Substitutions in a minibinder modelled against SarZ

The starting design is a helical minibinder of 91 residues, and the model finds no reliable way to seat it on its target, the HTH-type transcriptional regulator SarZ from Lactonifactor. All complex structures and effects on binding described here are computed, and none is measured.

Target sequence: MNSIDLRNEIWDYTRSITGYMGKLFKPIIDDTGLTMIQIRILLELHHTEEQTVGTIGKTIGLASGNASSMCKRLEKDGYIARCRDTLDERVVKLTLTASGIRMVREIEQAVSEKYDPYIQQQPQEELREIRCGMEKLLHLLQCLCELTPEDD

Starting design: SREIDDEFFDLLDFFAELKRETFDVLEDDDEDSSERARRRRIENLIEELEDFADDLEEFAYRARRSGRSVEEVAVMAYVVYIMLRRLRRSR

In silico complex, binder last:
């Protein structure tokens, strides 16, 4: 397998996976009144401690100005709190509010209720193989991203 | 430069996501969906697209000064304008 074949396969799978994930989440998130991008921010804040506007923007892949605006809207709606770092006012820390935590938990519960019955019926070895494959792919891509012309 | 190219690809990725979500909400006819929730999602998308339009204008200014073509940015801006018009009519 060469790099062109690997790249093409990754692109094809990524496109398909993204499409199916959207279809799986759509019936659950349509009633929240939030955009998928807003929900991704809340989920990331729930699963990762100590986030800032800067780090959430990089993790989600937002353009430089959009992360701040989206966090302001989520704060206005009561789902997150923004706090400027006292030592560096350019750093804006983010935390979920009680309403934000409740929203994330409701989404996660709805996902589990809808899909866990089928997932629970799958052989555990197949689920482990999927997880292992995804972890190895992520590691390979991270290593490739750390290569630069100057580092070679 | 590499930083401006990376920013352009980030803009493309974000544009694709906004377009997909806009298309989804405009075609959403789910009877189980609250009309209030759909209207709120539309309002949030309008604000996200307005912010993105500002980002496109700022990028285009910097790209033009660096001698880059801005044709793809102009196409994105036009599509954002069309999406905003459709969302505003749907709220």
């Amino acid at each position: 397998m060469n790099s062109i074949d690997l790249r093409n396969e990754i692109w094809d799978y990524t496109r398909s996976i993204t499409g199916y994930m959207g279809k799986l989440f759509k019936p659950i998130i349509d009633d929240t009144g939030l955009t998928m991008i807003q929900i991704r921010i809340l989920l990331e804040l729930h699963h990762t401690e100590e986030q800032t506007v800067g780090t959430i923007g990089k993790t989600i892949g937002l353009a430089s100005g959009n992360a701040s605006s989206m966090c302001k809207r989520l704060e206005k709606d009561g789902y997150i709190a923004r706090c400027r770092d006292t030592l560096d006012e350019r750093v804006v820390k983010l935390t979920l509010t009680a309403s934000g935590i409740r929203m994330v938990r409701e989404i996660e519960q709805a996902v589990s209720e809808k899909y866990d019955p089928y997932i629970q019926q799958q052989p555990q070895e197949e689920l482990r193989e999927i997880r292992c494959g995804m972890e190895k792919l992520l590691h390979l891509l991270q290593c490739l991203c750390e290569l630069t012309p100057e580092d070679d | 430069s590499r930083e401006i190219d990376d920013e352009f690809f980030d803009l493309l990725d974000f544009f694709a996501e906004l377009k997909r979500e806009t298309f989804d909400v405009l075609e959403d006819d789910d009877e189980d969906s609250s009309e209030r929730a759909r209207r709120r999602r539309i309002e949030n998308l309008i604000e996200e697209l307005e912010d993105f339009a500002d980002d496109l204008e700022e990028f285009a200014y910097r790209a033009r000064r660096s001698g880059r073509s801005v044709e793809e940015v102009a196409v994105m801006a036009y599509v954002v304008y069309i999406m905003l018009r459709r969302l505003r009519r749907s709220r």

Substitutions always refer to the binder, and each mutant is built from and compared with the best design so far.

(1) With Phe14Tyr/Asp28Tyr/Ala37Ser/Arg41Phe, the binder is expected to bind about as tightly as before. The substitutions span helix 1, the following loop and helix 2. Neither design has a dependable placement, so little can be learned about the individual side chains, and the starting design is kept.

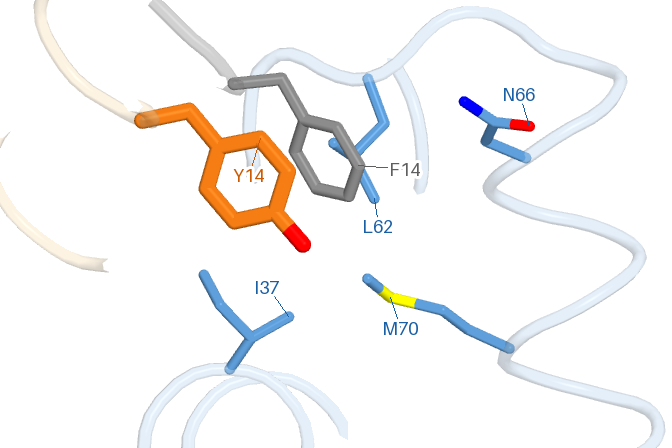
Phe14Tyr beside target Ile37, Leu62, Asn66 and Met70, with the old side chain gray, the new one orange and target residues blue, as in all close-ups. In every panel, a dashed line is a polar contact in that particular model; some don't hold up in repeat predictions, and the text doesn't count them.

(2) In this model, Asn44Ile/Glu47Asp appears to leave the binder worse at binding the target. In helix 2, a polar amide becomes a branched hydrocarbon and an acidic side chain is shortened. Placement remains uncertain, so no contact explains the decline. The pair is dropped.

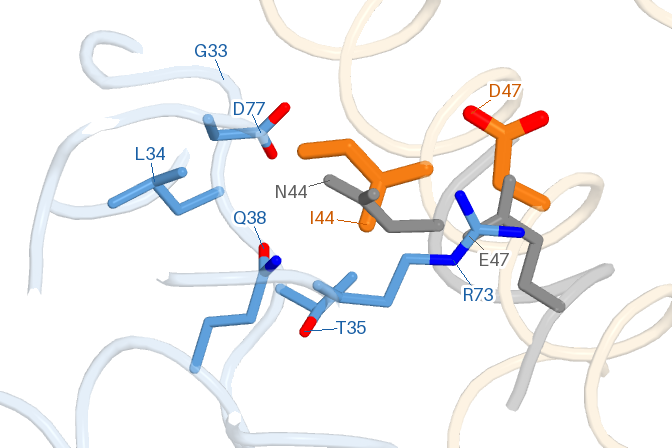
Asn44Ile/Glu47Asp with target Gly33, Thr35, Gln38, Arg73 and Asp77.

(3) The predicted effect of Glu48Arg/Phe52Leu on binding is negative. These substitutions reverse a charge and remove an aromatic ring in helix 2. There is again no trustworthy interface from which to read a cause, and the starting design stands.

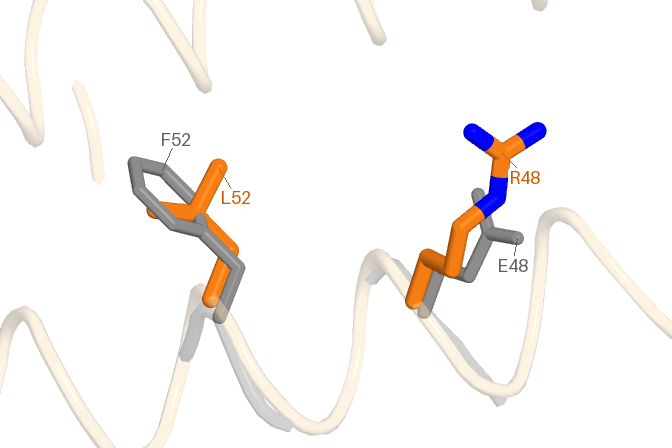
Glu48Arg/Phe52Leu, with the old binder laid onto the new pose and no target residue close enough to draw.

(4) Our calculations indicate that Arg41Lys/Asp55Asn favors complex formation. A defined interface appears along helix 2. Binder Lys41 forms a salt bridge with target Asp30 and lies against target Gly33, to which it also makes a backbone-to-backbone hydrogen bond. Further along, binder Asn55 hydrogen-bonds to target Asn66. The two may help fix separate parts of the helix, although their contributions cannot be separated. Both are carried forward.

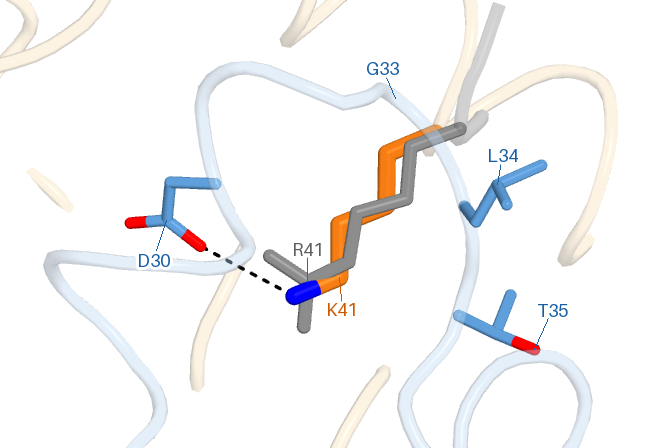
Arg41Lys with target Asp30, Gly33, Leu34 and Thr35.

(5) By the model's reckoning, the Ser33Val mutant is a much stronger binder than the best design so far. In the loop before helix 2, serine only grazes target Asp30 and Asp31, whereas valine rests against Asp30, plausibly covering the nonpolar part of that residue. Elsewhere, binder Asp10 gains contact with target Leu62 and Ala63, and binder Asn55 hydrogen-bonds to the backbone of target Gly65. Binder Arg40 loses its salt bridge with target Asp77. These distant changes suggest that the whole binder settles slightly differently. Val33 is retained.

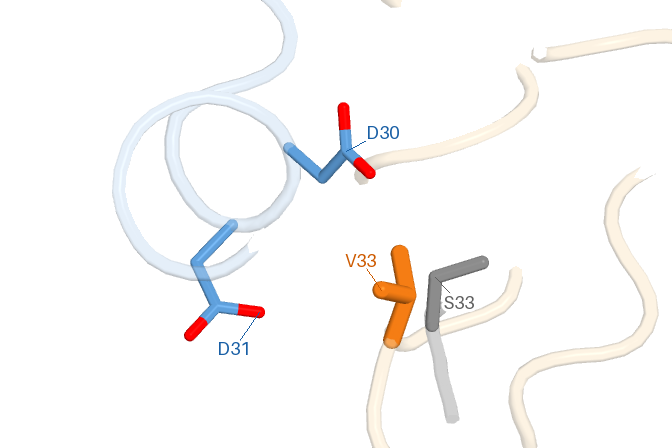
Ser33Val with target Asp30 and Asp31.

(6) With Asp51Ser, the binder is expected to bind less tightly. The aspartate in helix 2 contacts target Ser69 and forms a salt bridge with target Arg73. Serine hydrogen-bonds to Ser69 but has no charge to offer Arg73, which probably accounts for part of the decline. The bond from binder Asn55 to target Gly65 also disappears. Asp51 stays.

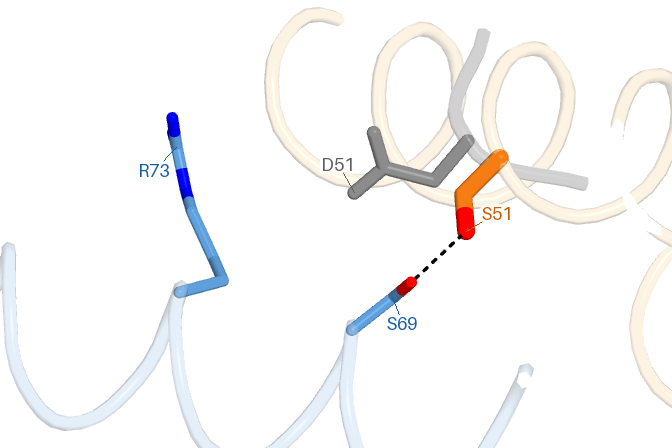
Asp51Ser with target Ser69 and Arg73.

(7) In this model, Asp28Trp/Lys41Thr/Glu47Lys/Glu48Ala appears to leave the binder far worse at binding the target. The mutant has no reliable placement. Binder Asp28, Lys41 and Glu47 formerly made salt bridges with target Lys26, Asp30 and Arg73, respectively, and binder Glu48 hydrogen-bonded to target Thr35. Losing these pairings and bringing a lysine toward Arg73 could well unseat the binder, but no single substitution can be blamed. The set is discarded.

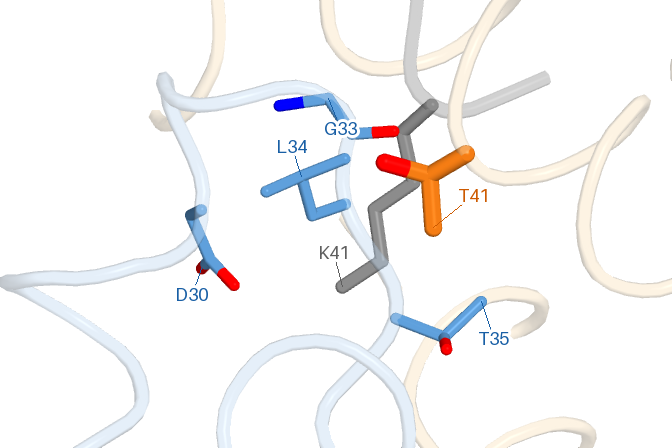
Lys41Thr with target Asp30, Gly33, Leu34 and Thr35.

(8) The computed effect of Arg40Lys on binding is strongly negative. From helix 2, arginine hydrogen-bonds to target Tyr79 and the backbone of target Thr32, while touching target Gly33. Lysine keeps only the Gly33 contact, and the bond between binder Asn55 and target Gly65 is lost too. In this setting, one amino group seems unable to replace the several donors of arginine, despite the equal charge. The substitution is not adopted here.

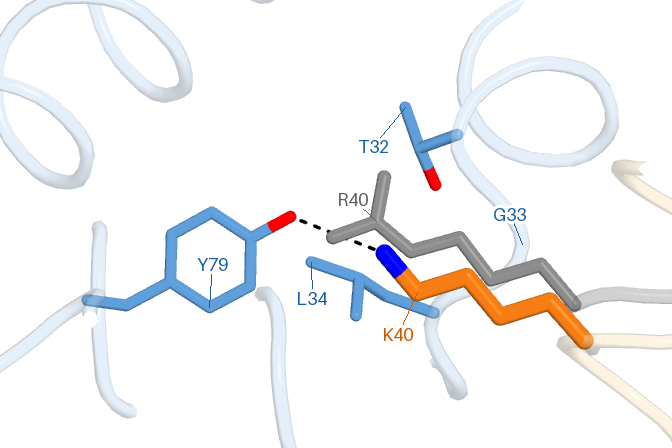
Arg40Lys with target Thr32, Gly33, Leu34 and Tyr79.

(9) Our calculations indicate that Glu17Tyr/Glu21Arg/Asn44Gln/Asp51Gln strongly disfavors complex formation. The model can no longer position the binder with confidence. In helix 1, Glu17 previously lay against target Met36 and Ile37, and Glu21 hydrogen-bonded to the Met36 backbone. In helix 2, Asn44 bonded to the backbone of target Gly33, and Asp51 paired with target Arg73. Backbone hydrogen bonds demand precise geometry, so longer side chains may fit poorly, though the individual effects are unresolved. None is kept.

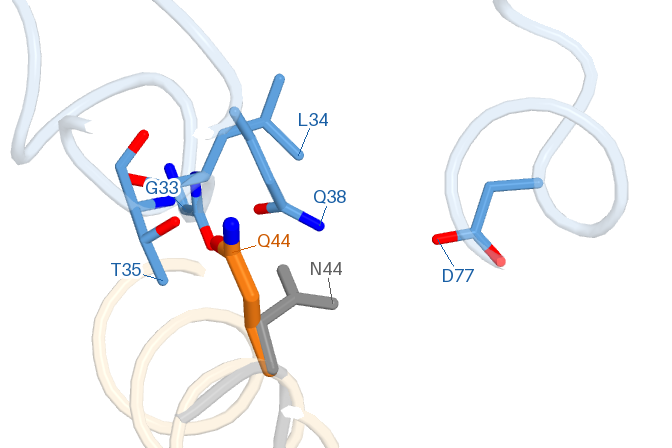
Asn44Gln with target Gly33, Thr35, Gln38 and Asp77, the mutant laid onto the earlier design's pose.

(10) By the model's reckoning, the Glu7Met mutant is a much weaker binder than the best design so far. The glutamate, early in helix 1, merely brushes target Ala63, and methionine finds no lasting partner. Binder Asn55 again loses its bond to target Gly65, but these small changes do not explain so large a drop. Glu7 is retained.

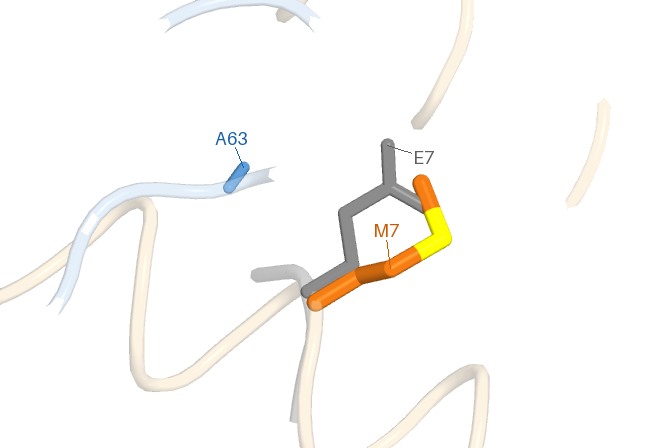
Glu7Met with target Ala63.

(11) With Phe14Tyr/Arg40Lys/Glu47Phe/Glu48Ala, the binder is expected to bind more tightly. Binder Tyr14 keeps the phenylalanine's contacts with target Ile37, Leu62 and Asn66, but not Met70. Binder Phe47 gives up a salt bridge with target Arg73 and instead spreads across Ser69, Met70 and Arg73, a surface where methionine and arginine can both suit an aromatic ring. Binder Ala48 loses the hydrogen bond to target Thr35 and hardly reaches Met70. Unlike in mutant 8, binder Lys40 hydrogen-bonds to target Tyr79.

Elsewhere, binder Lys41 gains contact with target Leu34 and Thr35, and binder Glu43 gains a backbone hydrogen bond with target Arg73. Binder Asp10 leaves target Leu62 and Ala63, and binder Asp51 loses its packing against target Ser69. Broader nonpolar contact may outweigh the losses, but the gain belongs to the set, and all four substitutions are carried forward.

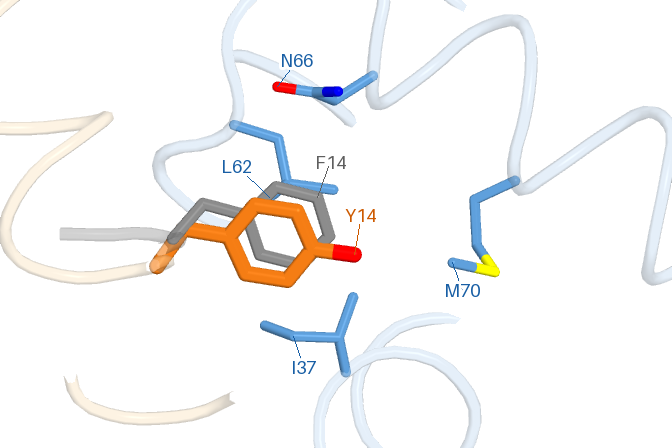
Phe14Tyr with target Ile37, Leu62, Asn66 and Met70.

(12) In this model, Glu21His/Ala37Tyr appears to leave the binder much worse at binding the target. No dependable placement remains. Binder Glu21 had nestled against target Thr35 and Met36, bonding to the Met36 backbone, while binder Ala37 in helix 2 sat against target Asp31. Histidine may not reproduce that bond, and tyrosine may be too large for the alanine's space. Either could be responsible, and both are dropped.

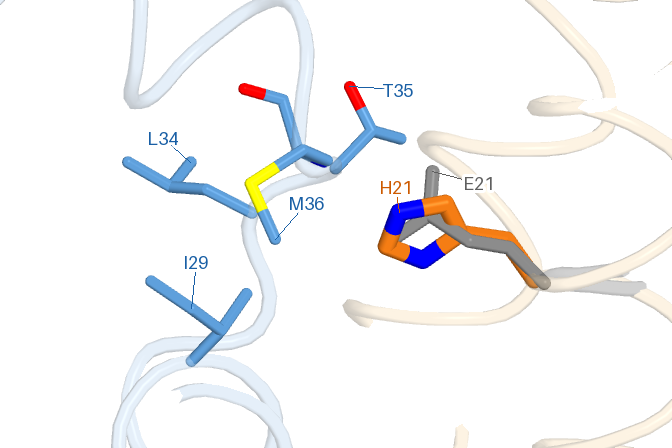
Glu21His with target Ile29, Leu34, Thr35 and Met36, the mutant laid onto the earlier design's pose.

(13) The predicted effect of Glu17Ile/Lys41Pro/Asn44Tyr/Phe47Asp on binding is strongly negative. The binder's position again becomes uncertain. Proline removes the salt bridge to target Asp30 and may distort helix 2. Tyrosine displaces an asparagine that hydrogen-bonded to target Gly33, Gln38 and Arg73. The ring over target Met70 is also gone, as is the glutamate that touched target Met36. With so many plausible causes, none can be singled out, and the set is rejected.

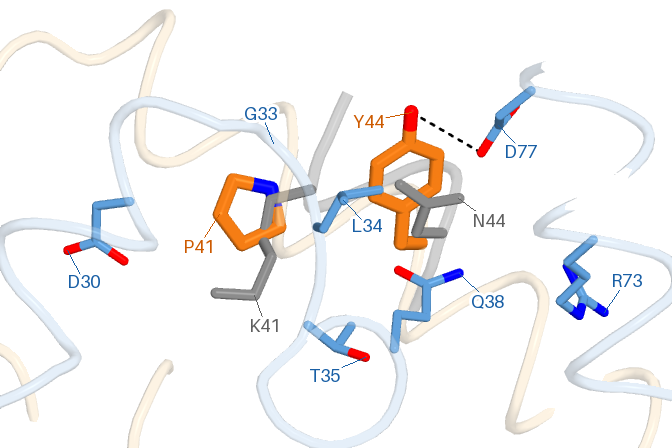
Lys41Pro/Asn44Tyr with target Asp30, Gly33, Thr35, Gln38 and Arg73.

(14) Our calculations indicate that Arg91Gln is roughly neutral toward complex formation. Neither side chain at the binder's C terminus makes persistent contact with the target. Binder Asp10 loses contact with target Gly61, and binder Glu43 its bond with target Arg73, at little apparent cost. The best design so far is unchanged.

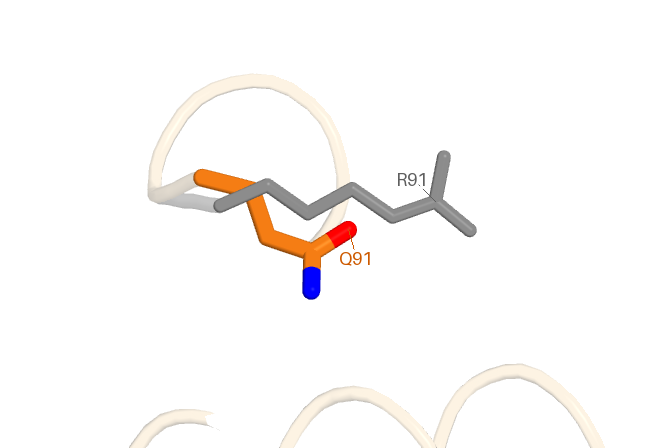
Arg91Gln, with no target residue close enough to draw.

(15) By the model's reckoning, the Ala37Glu mutant is a far weaker binder than the best design so far. Alanine fits against target Asp31, whereas glutamate only skims the target from Asp30 to Gly33. The bond between binder Glu43 and target Arg73 is also lost. A longer, negative side chain beside two aspartates probably brings both crowding and repulsion, and a size limit would fit mutant 12 as well. Ala37 stays.

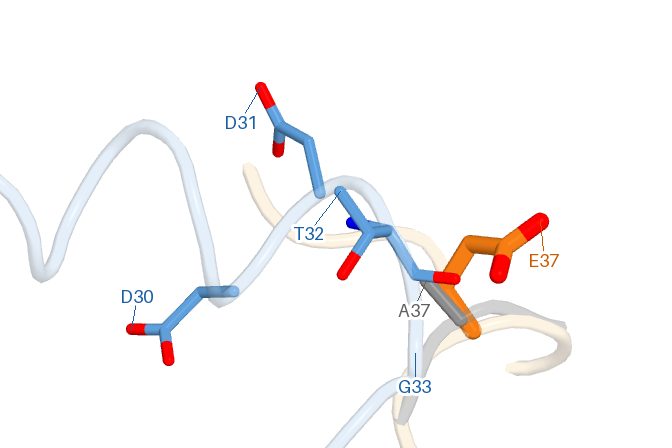
Ala37Glu with target Asp30, Asp31, Thr32 and Gly33.

(16) With Tyr14Ile, the binder is expected to bind much less tightly. Isoleucine still meets target Ile37 and Leu62 but misses Asn66, which both tyrosine and phenylalanine reach. Binder Leu18 gains contact with target Ile37 and binder Asp51 a backbone hydrogen bond with target Asn66, while binder Asn55 leaves target Gly65. The site appears to need the reach and flat face of a ring, beyond hydrophobicity alone. Tyr14 is kept.

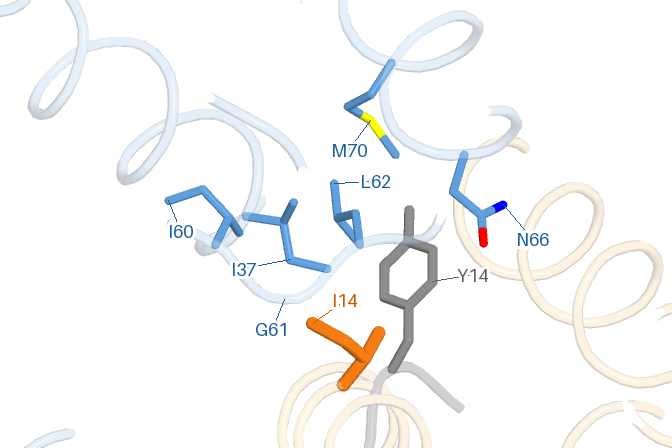
Tyr14Ile with target Ile37, Leu62, Asn66 and Met70.

(17) In this model, Lys40Arg appears to leave the binder no better or worse at binding the target. Both residues touch target Gly33 and hydrogen-bond to target Tyr79. Arginine also leans on Tyr79, while binder Glu43 loses its bond with target Arg73. Read with mutant 8, this suggests that either base serves, provided its surroundings let it bond to Tyr79. Lys40 remains.

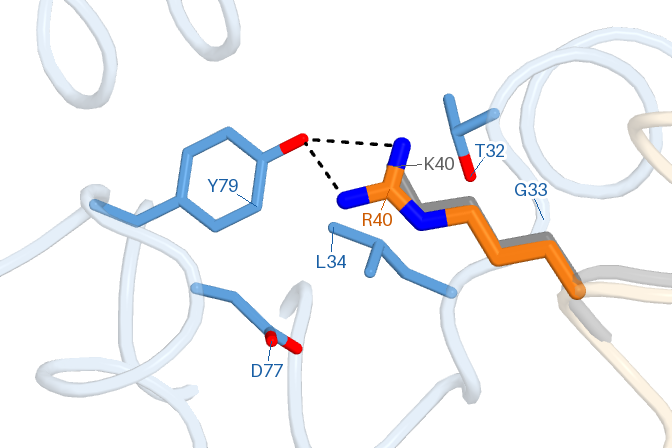
Lys40Arg with target Thr32, Gly33, Asp77 and Tyr79.

(18) The computed effect of Asp10Leu/Asp30Pro/Glu43Asp/Ala77Lys on binding is positive. In helix 1, Leu10 keeps the aspartate's contact with target Gly61 but without the charge. In the loop, Pro30 makes no steady contact, yet it removes a binder aspartate that lay close to the target's own Asp30. Binder Asp43 only grazes target Arg73, and position 77 in helix 3 stays clear of the target. Binder Glu17 loses contact with target Met36. Relief of repulsion is a plausible, though not isolated, cause of the gain. All four are carried forward.

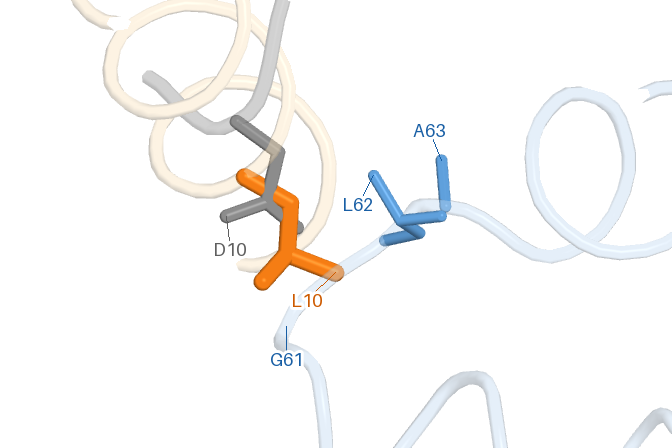
Asp10Leu with target Gly61, Leu62 and Ala63.

Mutant 18 is the best design overall, combining its own substitutions with those of mutants 4, 5 and 11. It has a confidently modelled interface and is predicted to bind far better than the starting design.

Final design: SREIDDEFFLLLDYFAELKRETFDVLEDDPEDVSERARRKKIDNLIFALEDFADNLEEFAYRARRSGRSVEEVAVMKYVVYIMLRRLRRSR

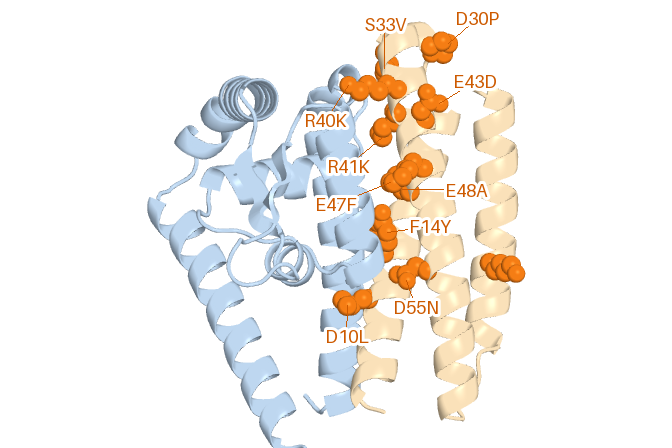
The final complex, with the target pale blue, the binder pale orange and side chains that differ from the start shown as orange spheres.

The predictions favor a binder that lays helices 1 and 2 across the target segments from Asp30 to Gln38 and from Gly61 to Arg73. In helix 1, they favor an aromatic ring at position 14, spanning target Ile37, Leu62 and Asn66. The final design also keeps Glu21 for the target's Met36 backbone. In the loop, valine is preferred to serine at position 33, against target Asp30, and binder Asp28 pairs with target Lys26.

In helix 2, the favored arrangement is a small residue at 37, a basic residue at 40 that reaches target Tyr79, and lysine at 41 for target Asp30. It continues with Asn44 bonding to target Gly33, Gln38 and Arg73, Phe47 over target Met70 and Arg73, Asp51 at target Asn66 and Ser69, and Asn55 at Asn66. Support for binder positions 21, 28, 41, 44, 47 and 55 comes only from contacts and combined substitutions, so it is less direct.

The predictions argue against added negative charge or bulk beside target Asp30 and Asp31, against isoleucine at binder position 14, serine at 51 and methionine at 7, and against replacing several hydrogen-bonding or ion-pairing residues at once. They also favor judging each substitution in context, since even arginine and lysine are interchangeable in one background and not in another.